# Side-chain replacements in a minibinder for a Knr4/Smi1-like protein

The target is a Knr4/Smi1-like domain-containing protein from Stenotrophomonas.

Target sequence: MDNRDRPHTPNFIRSIQSPWLPETGAHTEGLRRLQAHWAEAAIPEDFIELLRWSNGGRCVFPHAYVDLWSIASIIELNDSYQVRRYLGDSLMGIGTDGGSTLIALDLSPSSRGQIVSFDLGDLDISQGKPIAESIAELFCKFDSGQLTSDDLYP

Starting binder sequence: LRRFPRAPNLSRAERRRWERLFRELVFEFGGDRELARALGLPLAEVHQFFYYDPEAFFRRAEEAA

In silico complex, binder last:
Amino acid sequence: MDNRDRPHTPNFIRSIQSPWLPETGAHTEGLRRLQAHWAEAAIPEDFIELLRWSNGGRCVFPHAYVDLWSIASIIELNDSYQVRRYLGDSLMGIGTDGGSTLIALDLSPSSRGQIVSFDLGDLDISQGKPIAESIAELFCKFDSGQLTSDDLYP
Amino acid sequence: LRRFPRAPNLSRAERRRWERLFRELVFEFGGDRELARALGLPLAEVHQFFYYDPEAFFRRAEEAA
């Protein structure tokens, strides 16, 4: 059975062809912890659906690799990388390309859901590169080859 | 304080090669947190070291292996 055939799989995950290595889905308590850590923001529903289906995970796309963090890792690594210090309260790191590229979710009212990439070696709000308008669009772009790992770098 | 030198003038192709090698190294250690532990560096400093001087970073990583 493909992991994509599990109950409650988000539609945008069902549509991708790339192999996904999921984790156990997040429980309500984990989602509450995440929201409490970003209490002044509304986390996009498609990302919540993704976490319910898989609390973190890895995907090998045609020209990219994505390592998405569990809720526990999101909380820990946003602190360890000092994301709030360098990028402010509206950008939440959610994963990497398996190396030095941070994938972040914009929680600001004006750009909510936008995915922005940064270099973990030089976190700088002015250097953020918008790469998708939602996590769902990000996966579609990676799966089709429209977006590659090289497109995440300046 | 000169903990890491400024980023070298890398061509796009050179930067891609270093980034690929870095991803492979992270994979070999099971994650960047595990790599940081092996190098005796804070996690953020691993990425900063690699970013600003990848050649010296890999010399340090080889010594730790």
């Amino acid at each position: 059975m493909d992991n994509r055939d599990r109950p409650h799989t988000p539609n945008f995950i069902r549509s991708i062809q790339s192999p996904w290595l999921p984790e156990t889905g997040a429980h309500t308590e984990g989602l509450r912890r995440l929201q409490a850590h970003w209490a002044e923001a509304a986390i996009p529903e498609d990302f919540i659906e993704l976490l319910r289906w898989s609390n973190g995970g890895r995907c090998v796309f045609p020209h990219a690799y994505v390592d998405l963090w569990s809720i526990a890792s999101i909380i820990e690594l946003n602190d360890s990388y000092q994301v709030r210090r360098y990028l402010g309260d509206s950008l939440m790191g959610i994963g990497t390309d398996g190396g030095s590229t941070l994938i972040a979710l914009d929680l600001s009212p004006s750009s909510r859901g936008q995915i922005v990439s940064f270099d973990l070696g030089d976190l700088d709000i002015s250097q953020g590169k918008p790469i998708a308008e939602s996590i769902a669009e990000l996966f579609c772009k990676f799966d089709s080859g429209q977006l590659t790992s090289d497109d995440l770098y300046p | 304080l000169r903990r890491f030198p400024r980023a070298p003038n890398l061509s796009r192709a050179e930067r891609r090669r270093w980034e690929r090698l870095f991803r492979e190294l992270v994979f070999e250690f099971g994650g960047d947190r595990e790599l940081a532990r092996a190098l005796g560096l804070p996690l953020a400093e691993v990425h900063q070291f690699f970013y600003y001087d990848p050649e010296a970073f890999f010399r340090r990583a080889e010594e730790a292996a």

All structures and binding changes described here are computational predictions, not experimental observations.

## 1. R12->E

R12->E merits attention because it is predicted to impair binding severely. In the starting binder, which serves as the first template, R12 lies in helix 1 and has no steady contact with the target. With glutamate there, the binder cannot be placed reliably. No lost contact explains this, although reversing a positive charge may be costly near an acidic target surface.

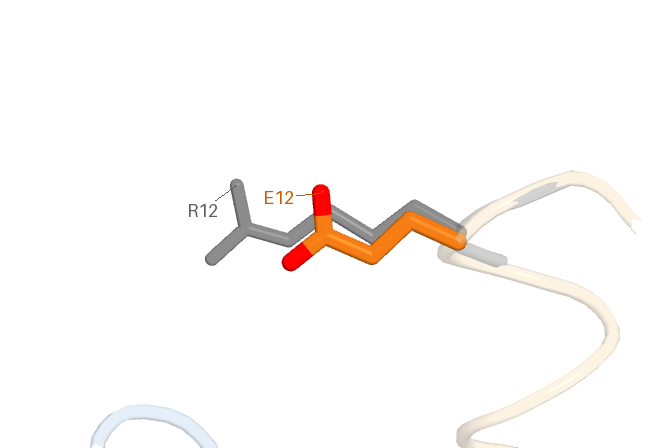
R12->E overlaid on the template's pose, with the old side chain gray and the new one orange; target residues, blue in close-ups, are too distant to appear here. Each close-up shows one of several predicted models, with close polar atoms joined by dashes; the text goes by what most predictions agree on, which may be fewer bonds.

## 2. H47->M

The H47->M design is predicted to bind far worse than the template. H47, in binder helix 3, hydrogen-bonds to target Y81 and rests against Y81, S100 and L120. The methionine design has no dependable binding geometry. A flexible thioether can supply nonpolar contact, but it probably cannot match the flat shape and hydrogen bonding of the histidine ring.

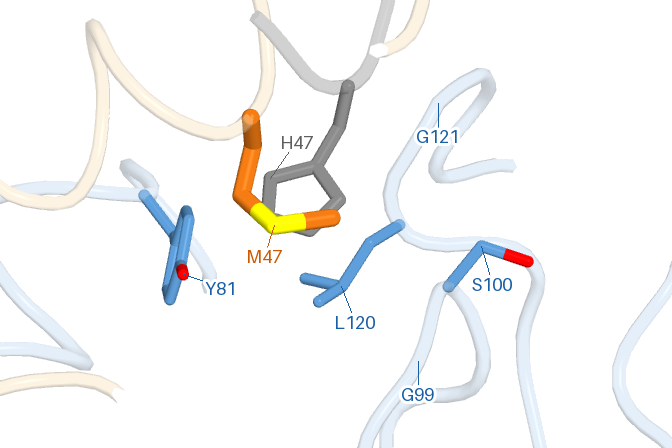
H47->M with target Y81, G99, S100, L120 and G121.

## 3. Y51->D

With Y51->D in place, the binder is expected to bind much more weakly. The helix 3 tyrosine lies across target D119, G121 and D122, whereas the aspartate design finds no well-defined position. The replacement removes a broad ring and brings a negative charge toward acidic side chains, and either effect could account for the loss.

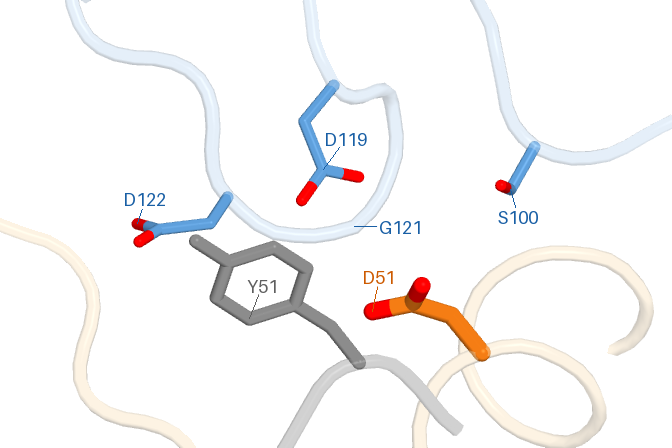
Y51->D with target S100, D119, G121 and D122.

## 4. F22->Y + R33->A

The change is F22->Y + R33->A, and the predicted hold on the target is far looser. In the template, F22 of helix 1 covers target G99 and S100, while R33 of helix 2 forms a salt bridge with target E76 and touches L77. No credible complex emerges for the new design. The added hydroxyl may fit poorly, the missing salt bridge may matter, or both.

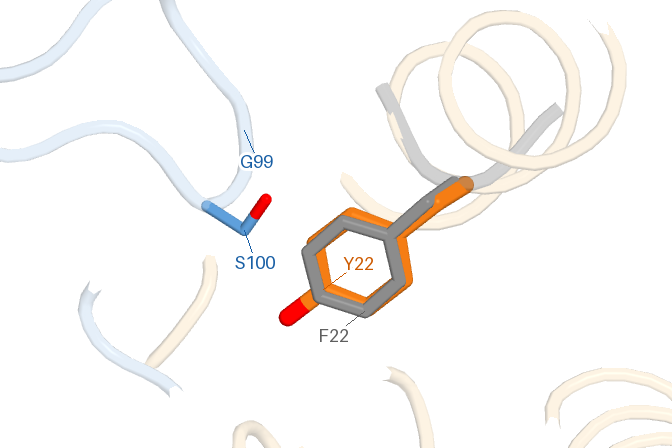
F22->Y overlaid on the template's pose, with target G99 and S100.

## 5. R23->N

R23->N is of interest because it sharply weakens predicted binding. R23, in binder helix 1, lies against target D97 and forms a salt bridge with it. Asparagine remains polar but is shorter and uncharged, and the binder's placement becomes uncertain. Polarity alone appears insufficient opposite this aspartate.

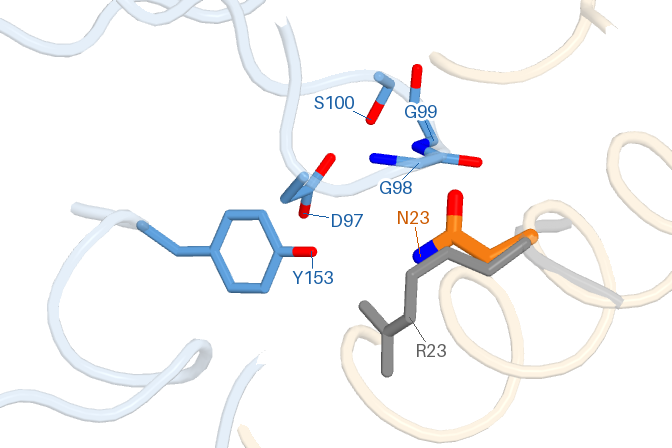
R23->N overlaid on the template's pose, with target D97, G98, G99, S100 and Y153.

## 6. Y51->W

For the Y51->W design, the prediction is weaker binding. Tryptophan in binder helix 3 meets the same target residues as tyrosine, namely D119, G121 and D122, but the binder shifts on the target. The larger ring may be accommodated only at some cost to the overall fit. The penalty is milder than with aspartate, suggesting that an aromatic face preserves part of what tyrosine provides.

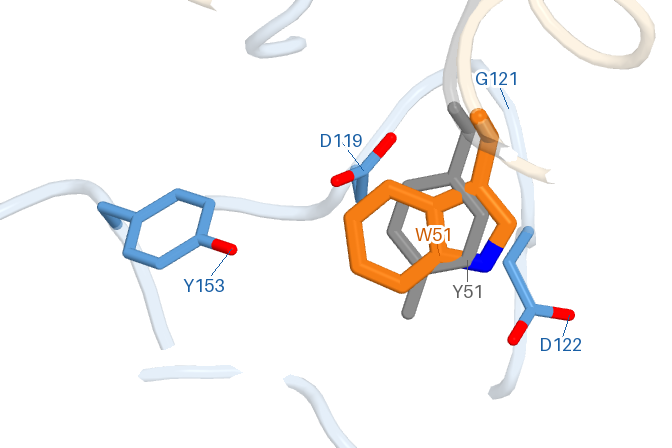
Y51->W with target D119, G121, D122 and Y153.

## 7. R23->L

Carrying R23->L, the binder is modelled as binding far less well. Leucine could imitate the hydrocarbon portion of this helix 1 arginine, but it cannot form the salt bridge to target D97. The design has no trustworthy bound arrangement, so nonpolar contact seems no better a substitute than the amide of asparagine.

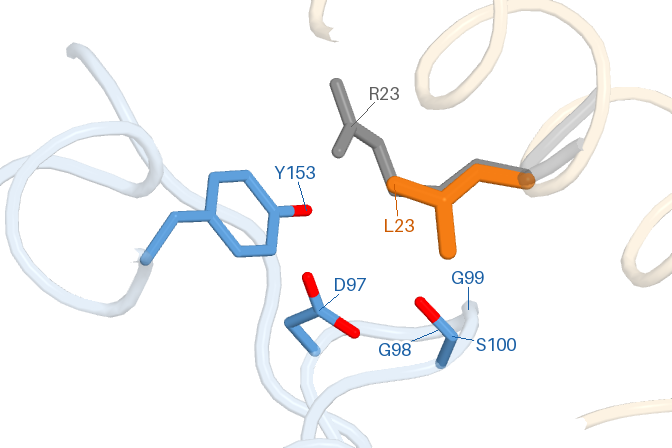
R23->L overlaid on the template's pose, with target D97, G98, G99, S100 and Y153.

## 8. R23->V

The replacement is R23->V, and its computed effect is a much looser hold. Valine lacks the reach and charge with which arginine engages target D97, and the binding mode is again unresolved. Its branching also suits helix 1 poorly, but the absent positive charge is the simpler explanation, since asparagine and leucine share it.

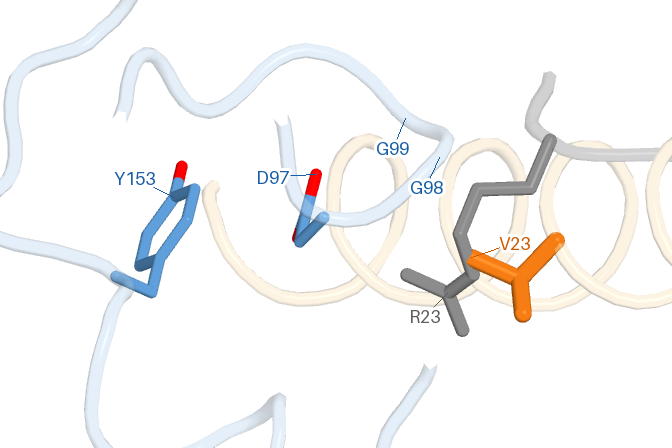
R23->V with target D97, G98, G99 and Y153.

## 9. R16->F + F22->Y

R16->F + F22->Y is notable for a large predicted loss of binding. Both positions belong to binder helix 1, where R16 touches target D150 and F22 meets target G99 and S100. The new contacts cannot be assigned with confidence. Phenylalanine removes a positive charge beside an aspartate, and tyrosine adds a hydroxyl near the target loop. F22->Y also occurs in design 4, but neither design isolates it.

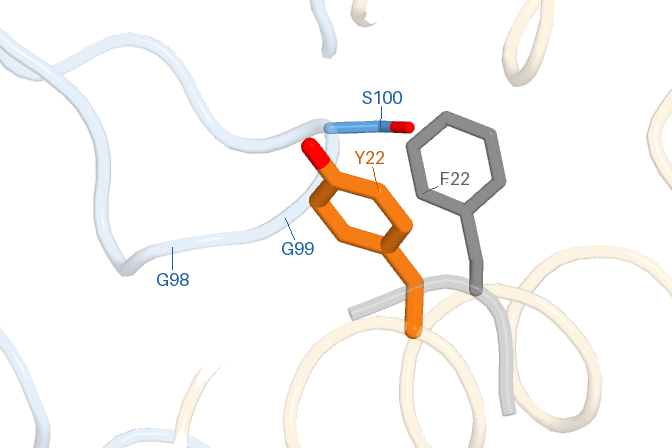
F22->Y with target G98, G99 and S100.

## 10. A7->L

The A7->L design is predicted to bind better than the template. Position 7 lies in a binder loop, and neither alanine nor leucine makes lasting contact with the target. Elsewhere, binder H47 loses its packing against target S100. These contacts do not explain the gain, which may be an indirect effect on the binder's own conformation. This design becomes the template, and L7 is carried forward.

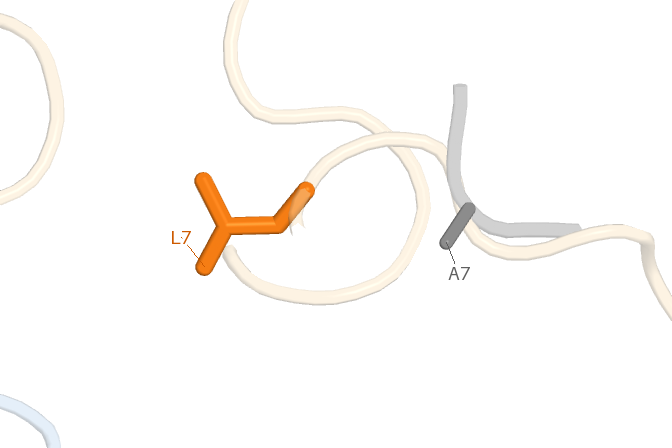
A7->L with the previous binder overlaid on the new pose and no target residue near enough to be drawn.

## 11. R16->Y

With R16->Y in place, expected binding is far weaker. In the current template, R16 of helix 1 both touches target D150 and forms a salt bridge with it. Tyrosine offers bulk and a hydrogen-bonding group but no positive charge, and the design lacks a convincing bound position. Because this replacement is made alone, it points to the value of arginine more directly than design 9 does.

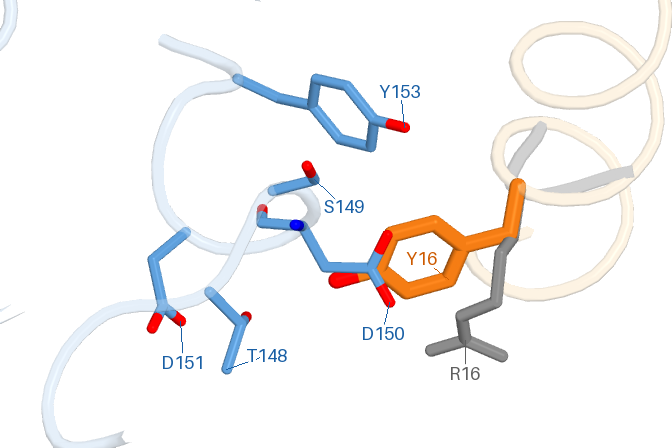
R16->Y overlaid on the template's pose, with target T148, S149, D150, D151 and Y153.

## 12. R12->E

The change is R12->E, now alongside L7, and the modelled hold is far looser. R12 of binder helix 1 still has no persistent partner on the target, yet glutamate again leaves the complex ill-defined. The same result on two templates is consistent with longer-range charge repulsion, although direct contacts cannot establish the cause.

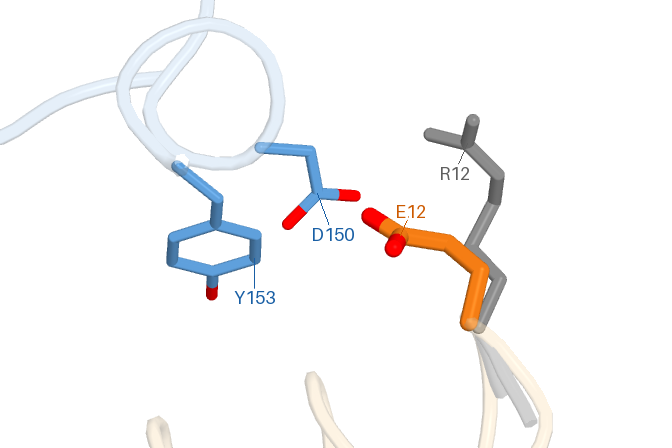
R12->E overlaid on the template's pose, with target D150 and Y153.

## 13. E19->P

E19->P deserves a look because it greatly impairs predicted binding. Binder E19 hydrogen-bonds to target S100 and leans on Y153, whereas the proline design cannot be positioned with any certainty. Proline has no backbone amide hydrogen and tends to distort helices. It may therefore disturb helix 1, which also presents R16, F22 and R23 to the target.

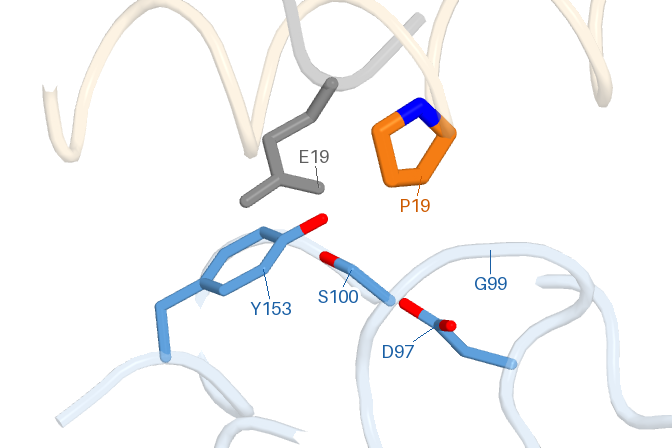
E19->P with target D97, G99, S100 and Y153.

## 14. R23->Y + H47->V

For R23->Y + H47->V, the prediction is much poorer binding. In the template, R23 of helix 1 pairs with the charge of target D97 and touches G98, while H47 of helix 3 sits against target Y81 and L120. No reliable complex results once both are replaced. Each position has already been sensitive to other replacements, so the loss cannot be assigned to one of them.

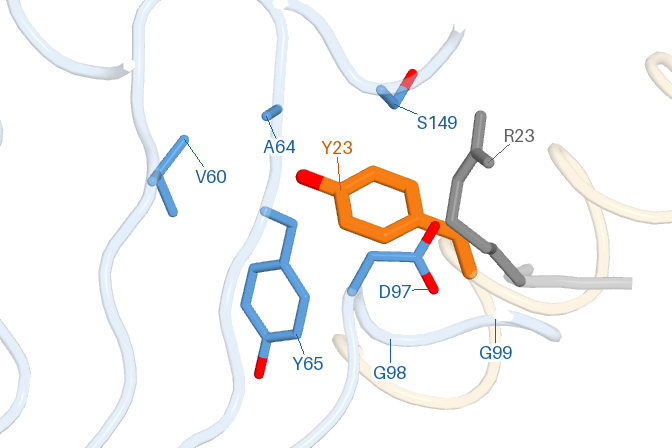
R23->Y with target V60, A64, Y65, D97, G98, G99 and S149.

## 15. L43->A

Once L43->A is introduced, the binder is expected to bind far worse. L43 of helix 3 presses against target Y81, and alanine exchanges that contact for a backbone hydrogen bond to the same residue.

The effects spread. Binder D32 loses its hydrogen bond to target Y81 and gains a backbone hydrogen bond with target D67, bringing like charges together. Binder F27 meets target V60, while binder F22 and R33 lose their packing against target S100 and L77, respectively. The bulk of leucine probably helps keep the wider interface in register.

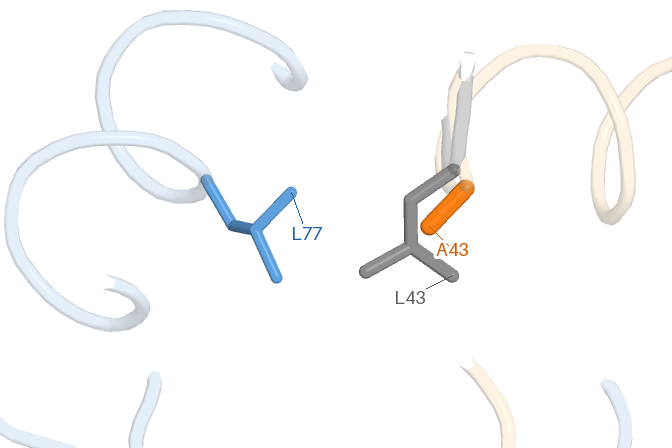
L43->A with target L77, the template binder being overlaid on the new pose.

## 16. R16->A + F22->V

The replacements are R16->A + F22->V, and the computed grip on the target is much weaker. Binder helix 1 gives up both the arginine that pairs with target D150 and the ring that covers target G99 and S100. Where the resulting binder would sit is unclear. Lost charge and reduced packing surface are both reasonable causes, and this design does not separate them.

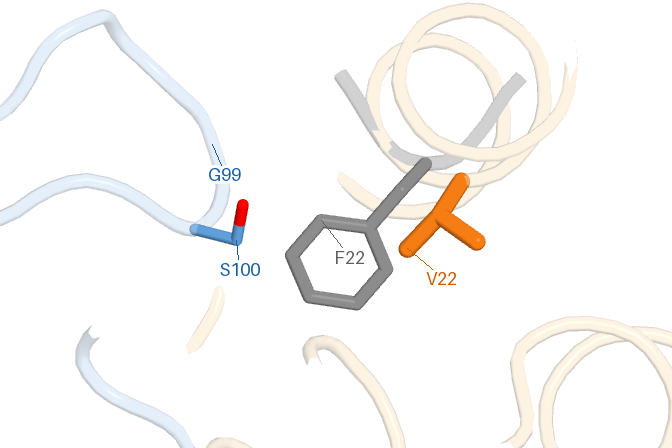
F22->V overlaid on the template's pose, with target G99 and S100.

## 17. R33->E

R33->E is instructive because predicted binding falls steeply. R33 of binder helix 2 forms a salt bridge with target E76 and lies against L77. Glutamate would face E76 with a like charge, and the design yields no secure binding mode. Turning attraction into repulsion is the likely cause.

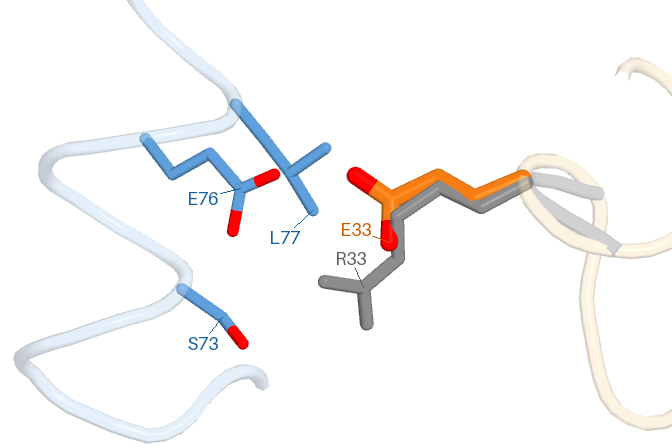
R33->E overlaid on the template's pose, with target S73, E76 and L77.

## 18. E19->H

The E19->H design is predicted to bind more strongly. Histidine in helix 1 keeps the contact with target Y153 but gives up the hydrogen bond to target S100, which binder H47 now both touches and hydrogen-bonds. Binder R15 loses its salt bridge to target D119 and its packing against Y153.

In the starting complex E19 lies near the like charge of target D119, so a largely neutral ring may suit this site better. Unlike proline, histidine also preserves the hydrogen bonding of the helix backbone. This design, with L7 and H19, becomes the template.

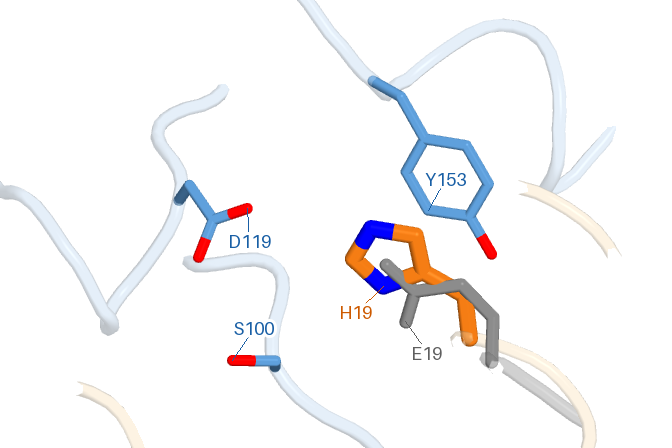
E19->H with target S100, D119 and Y153.

## 19. R17->E + F57->V

With R17->E + F57->V in place, the binder is expected to bind better. Neither position 17 in helix 1 nor position 57 in helix 4 engages the target steadily, before or after. Elsewhere, binder R12 gains hydrogen bonds to the backbone of target Y153 and P154. Binder R23 gains a salt bridge to target D150 and loses a hydrogen bond to Y153, and binder Q48 no longer rests on target G121.

The benefit seems indirect, perhaps arising from how the helices settle, and neither replacement can be credited alone. Both are retained.

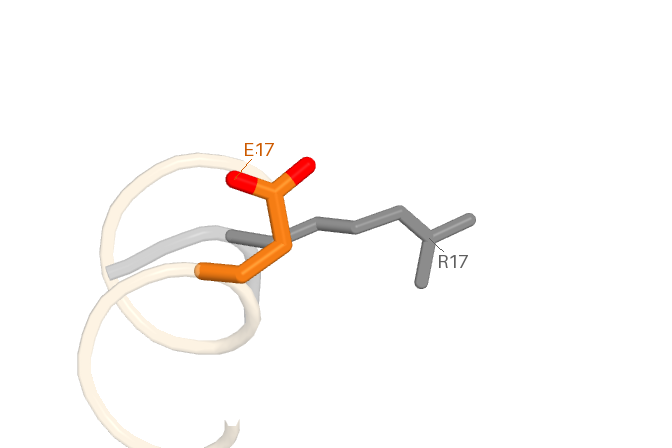
R17->E, with no target residue near enough to be drawn.

## What the target wants from a binder

Design 19 is the best overall. It combines A7->L + R17->E + E19->H + F57->V and is predicted to bind far better than the starting binder.

Final binder sequence: LRRFPRLPNLSRAERREWHRLFRELVFEFGGDRELARALGLPLAEVHQFFYYDPEAVFRRAEEAA

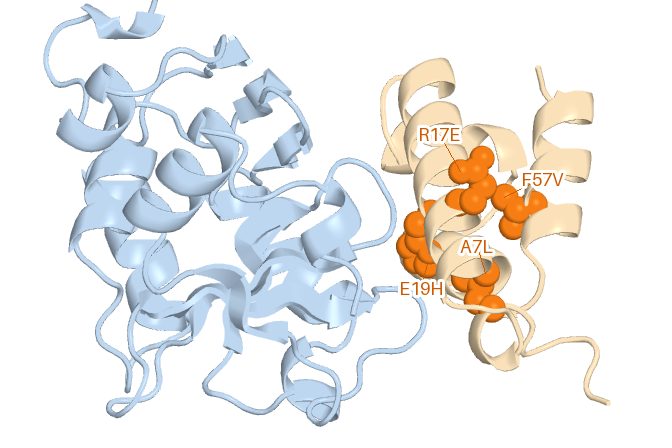
The whole final complex, with the target pale blue, the binder pale orange and the side chains that differ from the start as orange spheres.

The predictions favor long, positively charged side chains opposite the target's acids: binder R23 against D97 and D150, binder R16 beside D150, and binder R33 against E76. Arginine is also preferred to glutamate at binder position 12, which in the final complex reaches the backbone at the end of the target chain. At binder position 19 they favor histidine, which rests on target Y153 and, in the final complex, hydrogen-bonds to D119.

Alongside these charges, the predictions favor closely fitting rings and nonpolar bulk. Binder L43 lies against target Y81, and binder H47 links target Y81 and S100 while touching L120. Tyrosine is preferred to tryptophan or aspartate at binder position 51, over target G121 and D122. Binder F22 covers target G99 and S100, and binder F50 adjoins that serine, although F22 is never replaced alone and F50 is untested.

Positions without direct contact can yield predicted gains, and even an added glutamate is accommodated at binder position 17 in combination with V57. What the predictions disfavor is an acid at binder position 12, 33 or 51, an uncharged replacement for R16 or R23, methionine for H47, trimming L43 to alanine, and proline at position 19 within helix 1.